# A minibinder for a bacterial DUF6966 domain-containing protein

The target is a DUF6966 domain-containing protein from bacteria.

Target sequence: MLGRVKRRLGRLRRAISEHRVLLLDYEEDRWVLWCDRCLTALDREAPDAPALVLAAFGGMGSINDLELSLRRGLRSAIEIAMQSSERSDQETAANQRLVELKAVVYDQARALQAIWPFES

Starting binder sequence: GPLSREEVRERLRSAVDELARIRGEEEAAELYRAVDIAVEVYLLLELLRARIALGAEIIREMPEEERERAKEAFAEYVGRKLRNILDFARAAA

This is the structural model for those sequences.
């Protein structure tokens, strides 16, 4: 097994796991389940695991169309009192983090796909 | 880690597939519906479990004087989610 494959797999798994926490916080259940499917495929070293990850990117309704809102999130359910400006700042930070995590996931999945050694 | 929809479905289906072979399609159809319900209930419960862990983390980081109110609101939220899961299971059955 190539050391580069192991390191990229570790980075990709970590990024998807962090992505999952963010999506769970904002009650994006569909995308939480997508994270779990991807992690399972990567853990099993499925032949198409990197392609499965990449399938979320591109086209209408893809992960690139996702926007997070506190109105649908866990923090609203806990009844955390926030001023309007605090809510706006927190939503902005969450969506910035989402963009950052999507970029890492995409870049690592593309790189991993090019060197993926596992076949059916 | 949590089982995927496909893994949960696979584990539940093998017994129903065998029964369908032995007892016929009509009896198996009802059991396949039961498998679909069980898969959905399992996934909903796993999501709730993950949310409970995350909510506890968020509350732990709150100002101390707000934590008890947040715990109470969170307990109500969890209760609502559990009732919704029960209502889904009852309606689908």
């Amino acid at each position: 097994m190539l050391g580069r494959v192991k390191r990229r797999l570790g980075r990709l798994r970590r990024a998807i796991s962090e992505h999952r926490v963010l999506l769970l916080d904002y009650e994006e259940d569909r995308w939480v389940l997508w994270c779990d499917r991807c992690l399972t495929a990567l853990d099993r070293e499925a032949p198409d695991a990197p392609a499965l990850v990449l399938a979320a990117f591109g086209g209408m309704g893809s992960i690139n169309d996702l926007e997070l809102s506190l109105r649908r999130g866990l923090r609203s359910a806990i009844e955390i009192a926030m001023q309007s400006s605090e809510r706006s700042d927190q939503e902005t930070a969450a969506n910035q983090r989402l963009v950052e995590l999507k970029a890492v996931v995409y870049d690592q999945a593309r790189a991993l796909q090019a060197i993926w050694p596992f076949e059916s | 880690g949590p089982l995927s929809r496909e893994e949960v479905r696979e584990r539940l289906r093998s017994a129903v597939d065998e029964l369908a072979r032995i007892r016929g399609e009509e009896e198996a159809a009802e059991l396949y519906r039961a498998v679909d319900i069980a898969v959905e209930v399992y996934l909903l419960l796993e999501l709730l479990r993950a949310r409970i862990a995350l909510g506890a983390e968020i509350i732990r980081e709150m100002p101390e004087e707000e934590r008890e109110r947040a715990k109470e609101a969170f307990a109500e939220y969890v209760g609502r989610k559990l009732r919704n899961i029960l209502d889904f299971a009852r309606a689908a059955a």

All structures and outcomes here are computed by a prediction model, with nothing measured in the laboratory.

1. The first variant changes Tyr77 to Asn in the binder's third helix, where the tyrosine hydrogen-bonds to target Glu27 and rests against target Leu74 and Ala77. Predicted affinity decreases sharply, and the starting design remains the incumbent. The model cannot place the variant reliably. Asparagine is probably too short and polar to replace a ring that both covers nonpolar surface and carries a hydroxyl out to an acid.

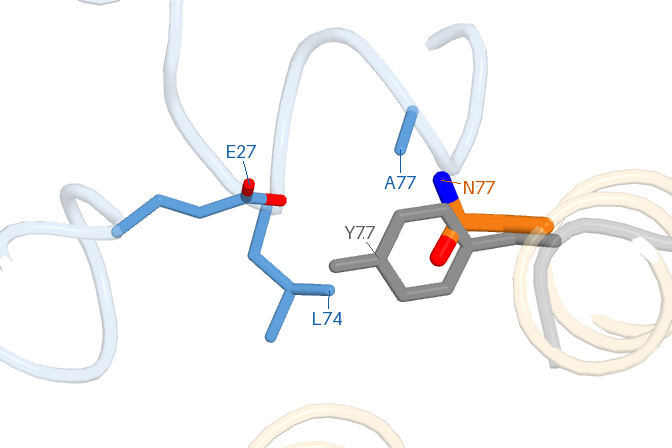
Tyr77 to Asn, overlaid on the earlier pose near target Glu27, Leu74 and Ala77, with the old side chain gray, the new one orange and target residues blue. These views use one predicted model apiece and draw its polar contacts as dashes; only those that persist from model to model count as bonds in the text.

2. One helical turn away, binder Ala73 touches target Ile78 and Glu79. Changing Ala73 to Lys is predicted to be tolerated, and the incumbent stands. The lysine keeps only the Ile78 contact and forms no salt bridge with Glu79, which may be why the added charge brings nothing.

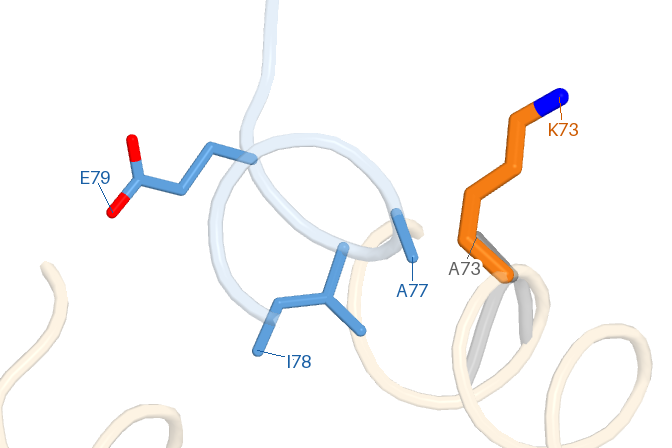
Ala73 to Lys, with target Ala77, Ile78 and Glu79.

3. The replacement Glu46 to Gln removes a charge from the binder's second helix, at a site with no consistent target contact. Predicted affinity increases, and this variant becomes the incumbent. The glutamine grazes target Asp36, while new hydrogen bonds join binder Glu7 to target Thr40 and binder Arg51 to the backbone of target Leu24. A neutral amide may sit more comfortably near Asp36 than a second acid does.

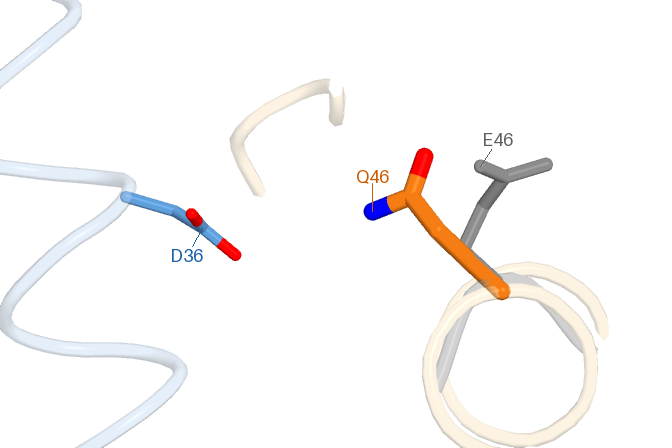
Glu46 to Gln, with target Asp36.

4. Binder Ile58, in the second helix, lies against target Leu74, Arg75 and Ile78. Shortening Ile58 to Val gives a predicted loss and is not kept. Valine reaches only Ile78, suggesting that the extra carbon of isoleucine is needed to span this largely nonpolar patch.

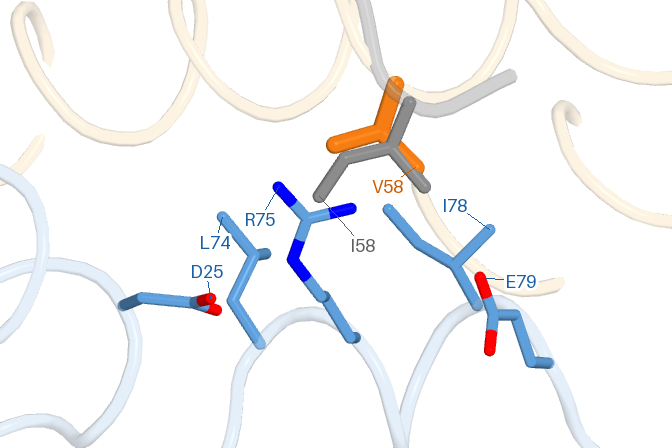
Ile58 to Val, with target Leu74, Arg75 and Ile78.

5. In the binder's first helix, Glu7 touches target Thr40 and Arg44, forming a hydrogen bond with the former and a salt bridge with the latter. With Glu7 to Asp, the design is less likely to bind, by the model, so glutamate stays. Aspartate holds neither partner, and binder Pro2 also loses its contact with target Asp36. The charge is the same, so the shorter reach is the likely cause.

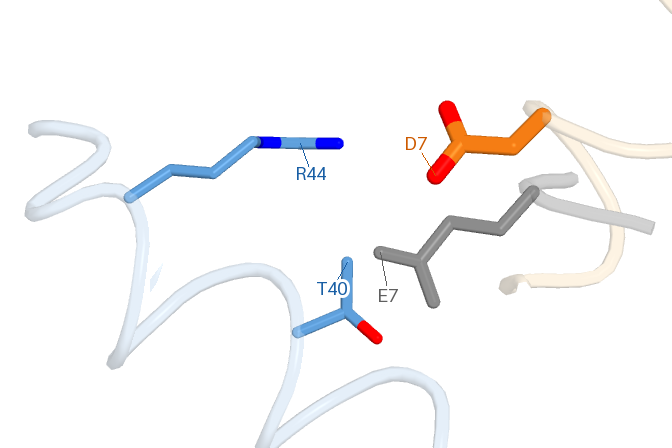
Glu7 to Asp, with target Thr40 and Arg44.

6. The next variant changes Phe74 to Ile in the binder's third helix, where the ring meets target Leu74 and Ile78. The replacement is predicted to be damaging and is dropped. Isoleucine retains only Ile78, and the binder shifts. Its Arg51 gains a salt bridge to target Glu27 and its Tyr77 meets target Gly73, but its Pro2 and Glu7 lose target Asp36 and Thr40, respectively. Isoleucine branches close to the backbone, a shape that may fit this helical site poorly.

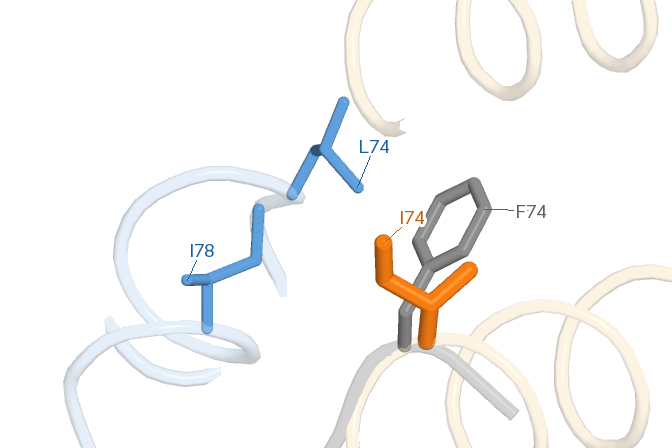
Phe74 to Ile, with the old binder overlaid on the new pose, beside target Leu74 and Ile78.

7. Binder Glu66, in the third helix, has no lasting contact with the target. Changing Glu66 to Met yields a predicted gain, and the variant takes over as incumbent. Methionine makes no lasting contact either, but the pose moves. Binder Glu40 now forms a salt bridge with target Arg37, and binder Arg5 lies against that arginine despite their like charges. The binder's Pro2 and Glu7 part from target Asp36 and Thr40. The effect appears indirect, and the contacts do not show how methionine causes it.

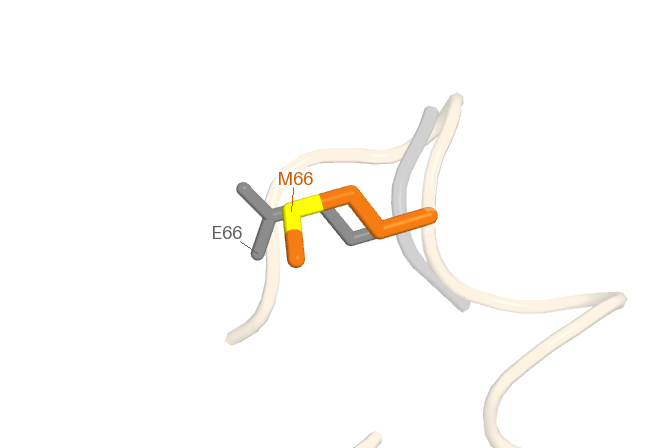
Glu66 to Met, with the old binder overlaid on the new pose and no target residue close enough to draw.

8. In this pose, Leu47 of the binder's second helix touches target Asp29. The replacement Leu47 to Ile leaves predicted affinity essentially unchanged, and the incumbent is retained. Isoleucine makes the same contact, so the site seems indifferent to the difference between these isomers.

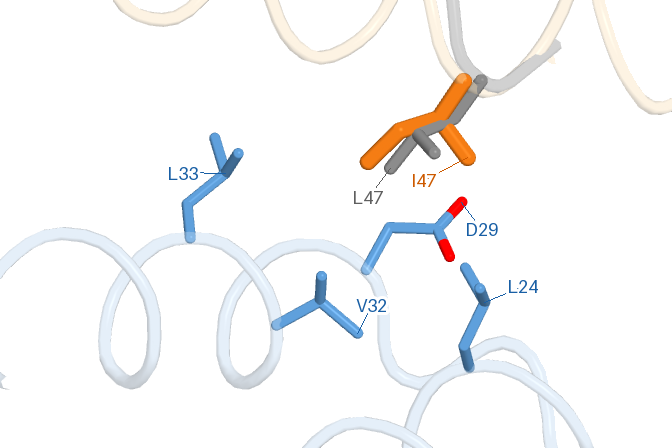
Leu47 to Ile, with target Leu24, Asp29, Val32 and Leu33.

9. Binder Ala50, also in the second helix, touched target Leu24 in the starting design but has no regular partner in the incumbent. Changing Ala50 to Glu brings a large predicted loss, and alanine stays. The glutamate finds no partner, although binder Lys81 gains a salt bridge to target Asp29. The contacts do not explain the loss. A larger, charged group may be awkward to accommodate so near the interface.

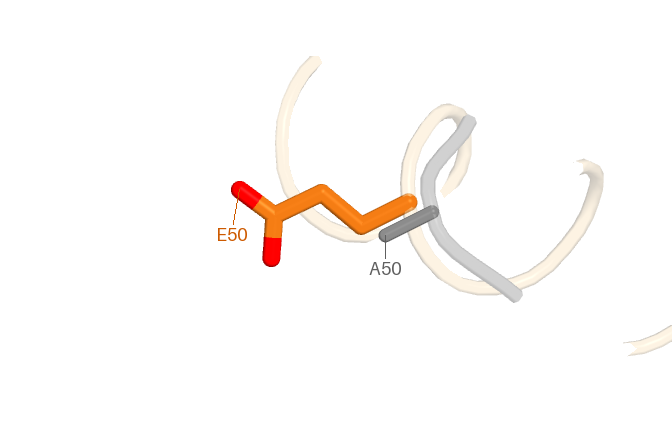
Ala50 to Glu, with no target residue close enough to draw.

10. This variant changes Leu47 to Phe, enlarging the binder side chain that touches target Asp29. The model predicts that it is tolerated, with no clear gain, and it is not adopted here. The ring reaches target Leu24, Val32 and Leu33 as well as Asp29, while binder Met62 loses contact with target Ile78. The wider coverage at one site may be offset by the loss at the other.

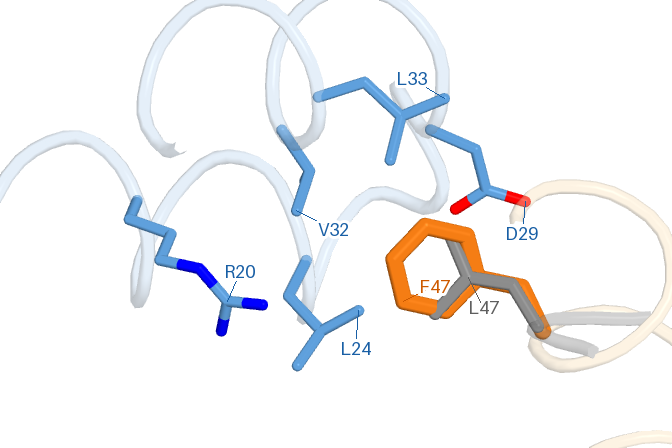
Leu47 to Phe, with target Leu24, Asp29, Val32 and Leu33.

11. Lys81, in the binder's third helix, forms a salt bridge with target Glu27. With Lys81 to Met, the design is about as likely to bind as before, by the model, and the incumbent stands. Methionine does not engage the target, and binder Tyr77 stops leaning on Glu27. The bridge appears dispensable, perhaps because binder Arg51 also offers Glu27 a positive charge.

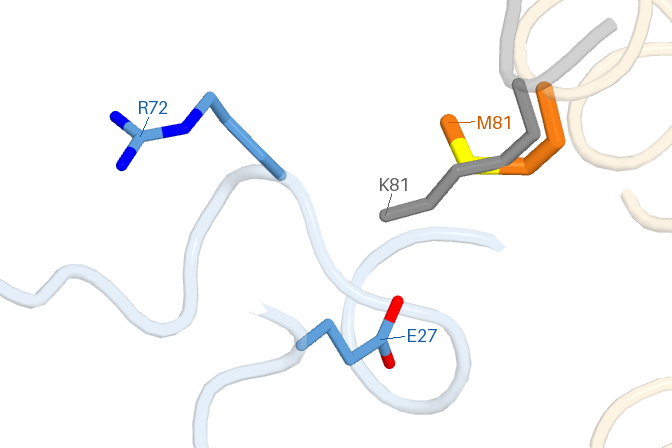
Lys81 to Met, with target Glu27 and Arg72.

12. Binder Arg51, in the second helix, lies against target Glu27, forms salt bridges with it and with Asp29, and hydrogen-bonds to the backbone of target Leu24. Changing Arg51 to Leu is predicted to be severely damaging and is rejected. No dependable model of the complex emerges. Leucine can neither balance the two acids nor donate a side-chain hydrogen bond, so the variant probably lacks a central polar anchor.

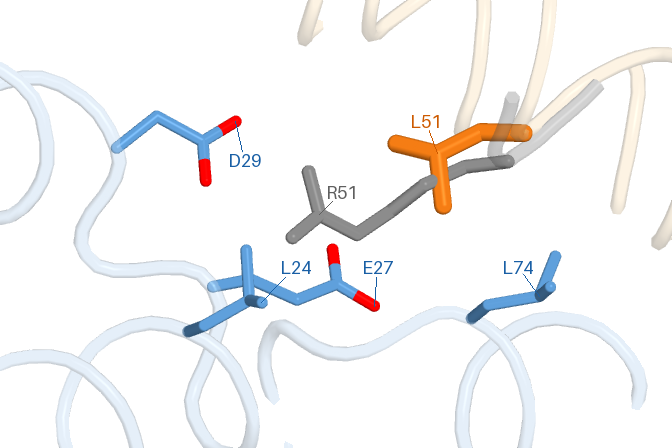
Arg51 to Leu, overlaid on the earlier pose, with target Leu24, Glu27 and Asp29.

13. Three replacements come together in the binder's third helix: Ala70 to Asp, Ala73 to Trp and Tyr77 to Trp. Both alanines brush target Ile78, and Ala73 also brushes target Ala77. The tyrosine hydrogen-bonds to target Glu27 and lies against it and target Gly73, Leu74 and Ala77. Predicted affinity decreases steeply, leaving the incumbent in place. The variant's position on the target is uncertain. Two bulky rings may crowd the interface, and an acid may suit Ile78 poorly, but no single replacement can be blamed.

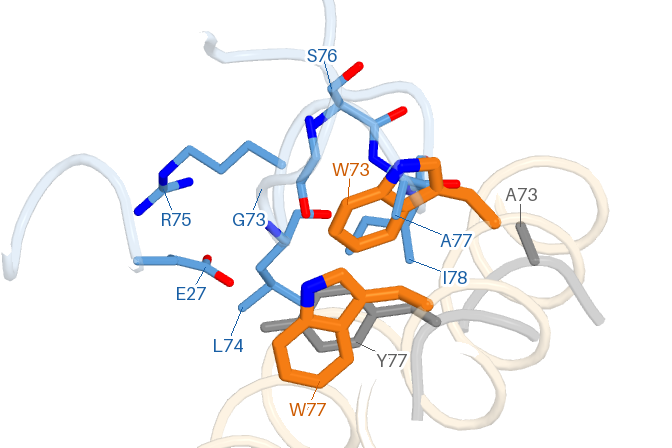
Tyr77 to Trp and Ala73 to Trp, overlaid on the earlier pose, with target Glu27, Gly73, Leu74, Ala77 and Ile78.

14. Binder Ala70, which only skims target Ile78, is next changed alone, Ala70 to Val. The predicted effect is neutral, and alanine is kept. Valine sits more firmly against Ile78, but binder Met62 loses its contact with that residue. One nonpolar contact seems simply to substitute for another.

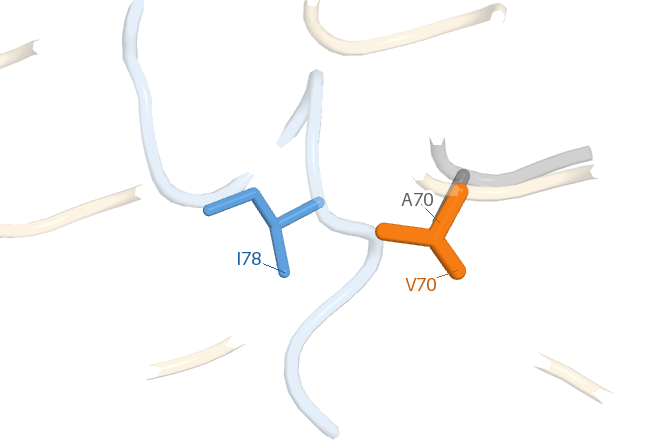
Ala70 to Val, with target Ile78.

15. This variant combines Leu43 to Met and Leu47 to Phe in the binder's second helix with Phe74 to Leu in its third. In the incumbent, these positions touch target Leu33, Asp29, and the Leu74 and Ile78 pair, respectively. The combination is predicted to be advantageous, and all three pass into the new incumbent. Met43 only grazes Leu33, Phe47 covers target Leu24, Asp29 and Val32, and the new leucine touches only Ile78. Binder Ile58 gains contact with target Arg75, and binder Ala73 with Ile78. Binder Arg5 leaves target Arg37 and binder Leu44 leaves target Arg30, while binder Arg9 approaches the like-charged target Arg44. The helices may settle better together, but the credit cannot be divided, and Phe47 alone was neutral.

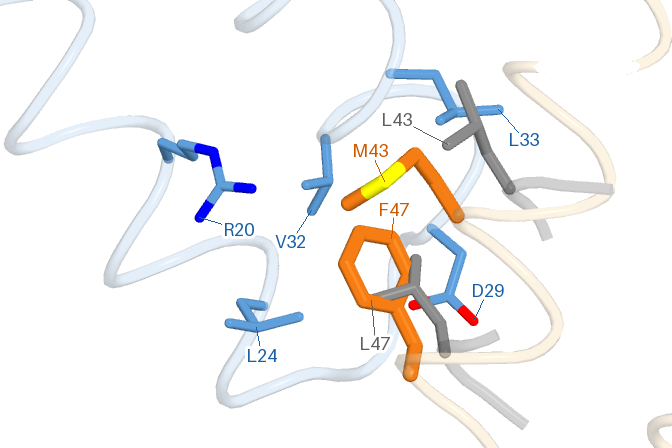
Leu47 to Phe and Leu43 to Met, with target Leu24, Asp29, Val32 and Leu33.

16. Glu40 to Asp, Leu54 to Gln and Tyr77 to Phe are made together. In the binder's second helix, Glu40 touches target Leu33 and forms a salt bridge with target Arg37, and Leu54 touches target Leu74. Binder Tyr77 hydrogen-bonds to target Glu27 and rests on it and target Leu74 and Ala77. The result is a predicted loss, and none is kept. Aspartate preserves the salt bridge and glutamine still meets Leu74, but phenylalanine loses Glu27. Binder Met43 gains contact with Leu33 as binder Phe88 loses it, and Arg51 regains its backbone hydrogen bond to target Leu24. The missing hydroxyl and the polar amide beside a leucine are both plausible causes, though neither is isolated.

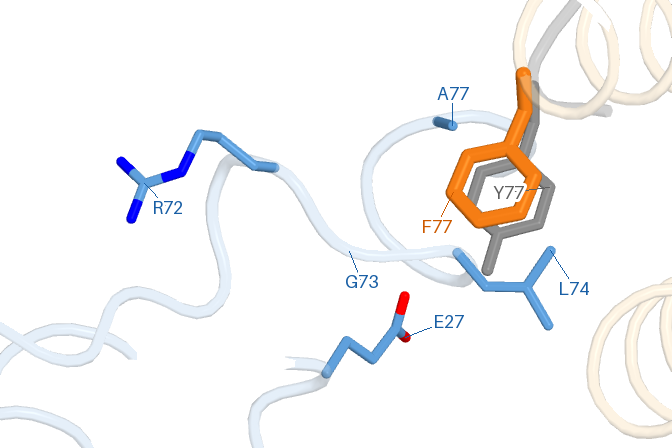
Tyr77 to Phe, with target Glu27, Leu74 and Ala77.

17. The binder's own Leu74 touches target Ile78. Changing Leu74 to Met makes no appreciable difference to predicted affinity, so leucine stays. Methionine reaches target Leu74 as well as Ile78. Since restoring that contact brings no gain, its loss is unlikely to be the whole explanation for the isoleucine result in variant 6.

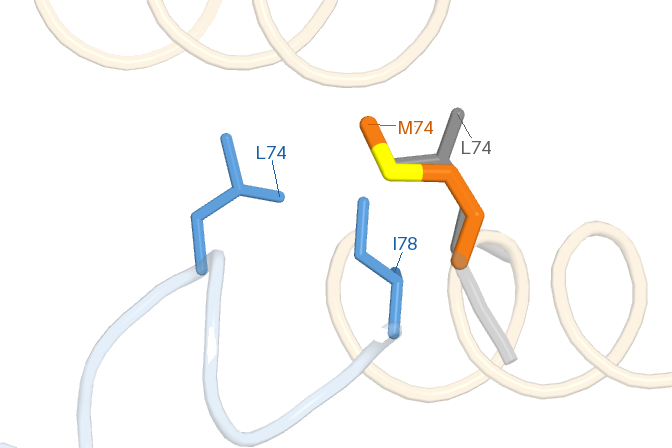
Binder Leu74 to Met, with target Leu74 and Ile78.

18. Ile59, in the binder's second helix, makes glancing contact with target Ile78. With Ile59 to Trp, the design is far less likely to bind, by the model, and the incumbent holds. Tryptophan finds no stable partner on the target. Binder Ile58 loses target Arg75 and binder Ala73 exchanges target Ile78 for Ala77, while binder Met43 and Phe47 gain target Leu33 and binder Arg9 leaves target Arg44. The bulky ring may disturb how the binder's helices sit together, though the contacts do not establish this.

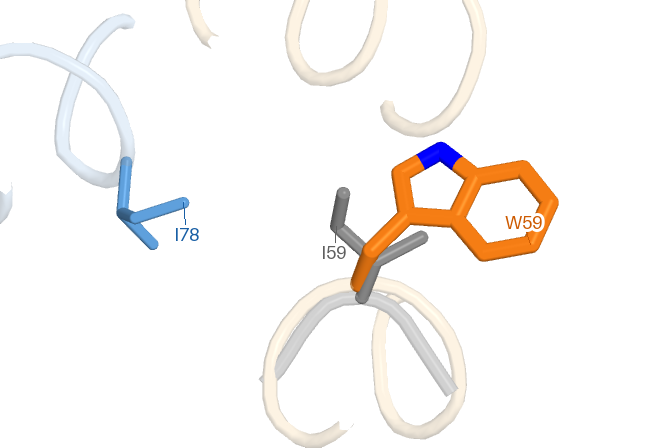
Ile59 to Trp, with target Ile78.

The best design overall is variant 15, which carries Leu43 to Met, Glu46 to Gln, Leu47 to Phe, Glu66 to Met and Phe74 to Leu. Its predicted affinity is far higher than that of the starting design, and the model is confident of its interface.

Final binder sequence: GPLSREEVRERLRSAVDELARIRGEEEAAELYRAVDIAVEVYMLLQFLRARIALGAEIIREMPEEMRERAKEALAEYVGRKLRNILDFARAAA

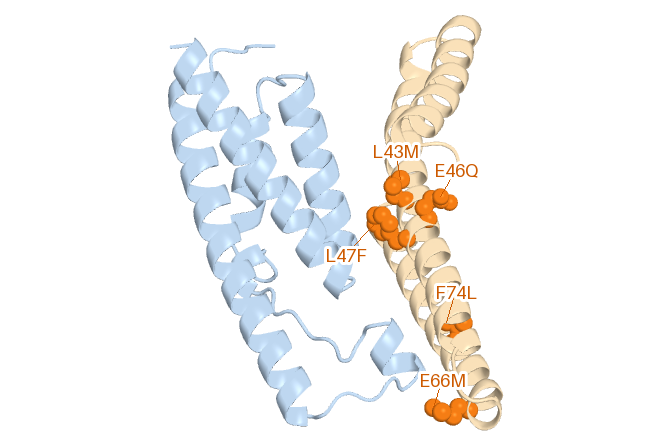
The whole final complex, with the target pale blue, the binder pale orange and the side chains that differ from the start as orange spheres.

The predictions favor a binder that anchors the target's acidic Glu27 and Asp29 and covers the nonpolar surfaces nearby. The clearest requirements are arginine at binder position 51, whose positive charge meets the acids, and tyrosine at 77, which combines a ring with a hydrogen bond to Glu27. The salt bridge from binder Lys81 appears optional.

Around target Leu74 and Ile78, the predictions favor nonpolar side chains of moderate size: isoleucine over valine at binder position 58, and leucine or methionine at 74. Leucine at 54 belongs to this patch too, though it is never tested alone. Near target Leu24 and Val32, binder position 47 accepts leucine, isoleucine or phenylalanine. Binder Leu44 and Phe88 cover target Leu33, and binder Glu40 pairs with target Arg37. Positions 46 and 66 fare better with glutamine and methionine than with glutamate, despite little or no direct contact.

The replacements to avoid, by the model, are those that strip the anchoring chemistry from binder position 51 or 77, shorten Ile58, or put isoleucine at 74. Shortening Glu7 is also unfavorable in the earlier pose, where it reaches target Arg44. Glutamate at binder position 50 and tryptophan at 59 both bring large predicted losses, so a position that hardly touches the target is not necessarily free to take charge or bulk.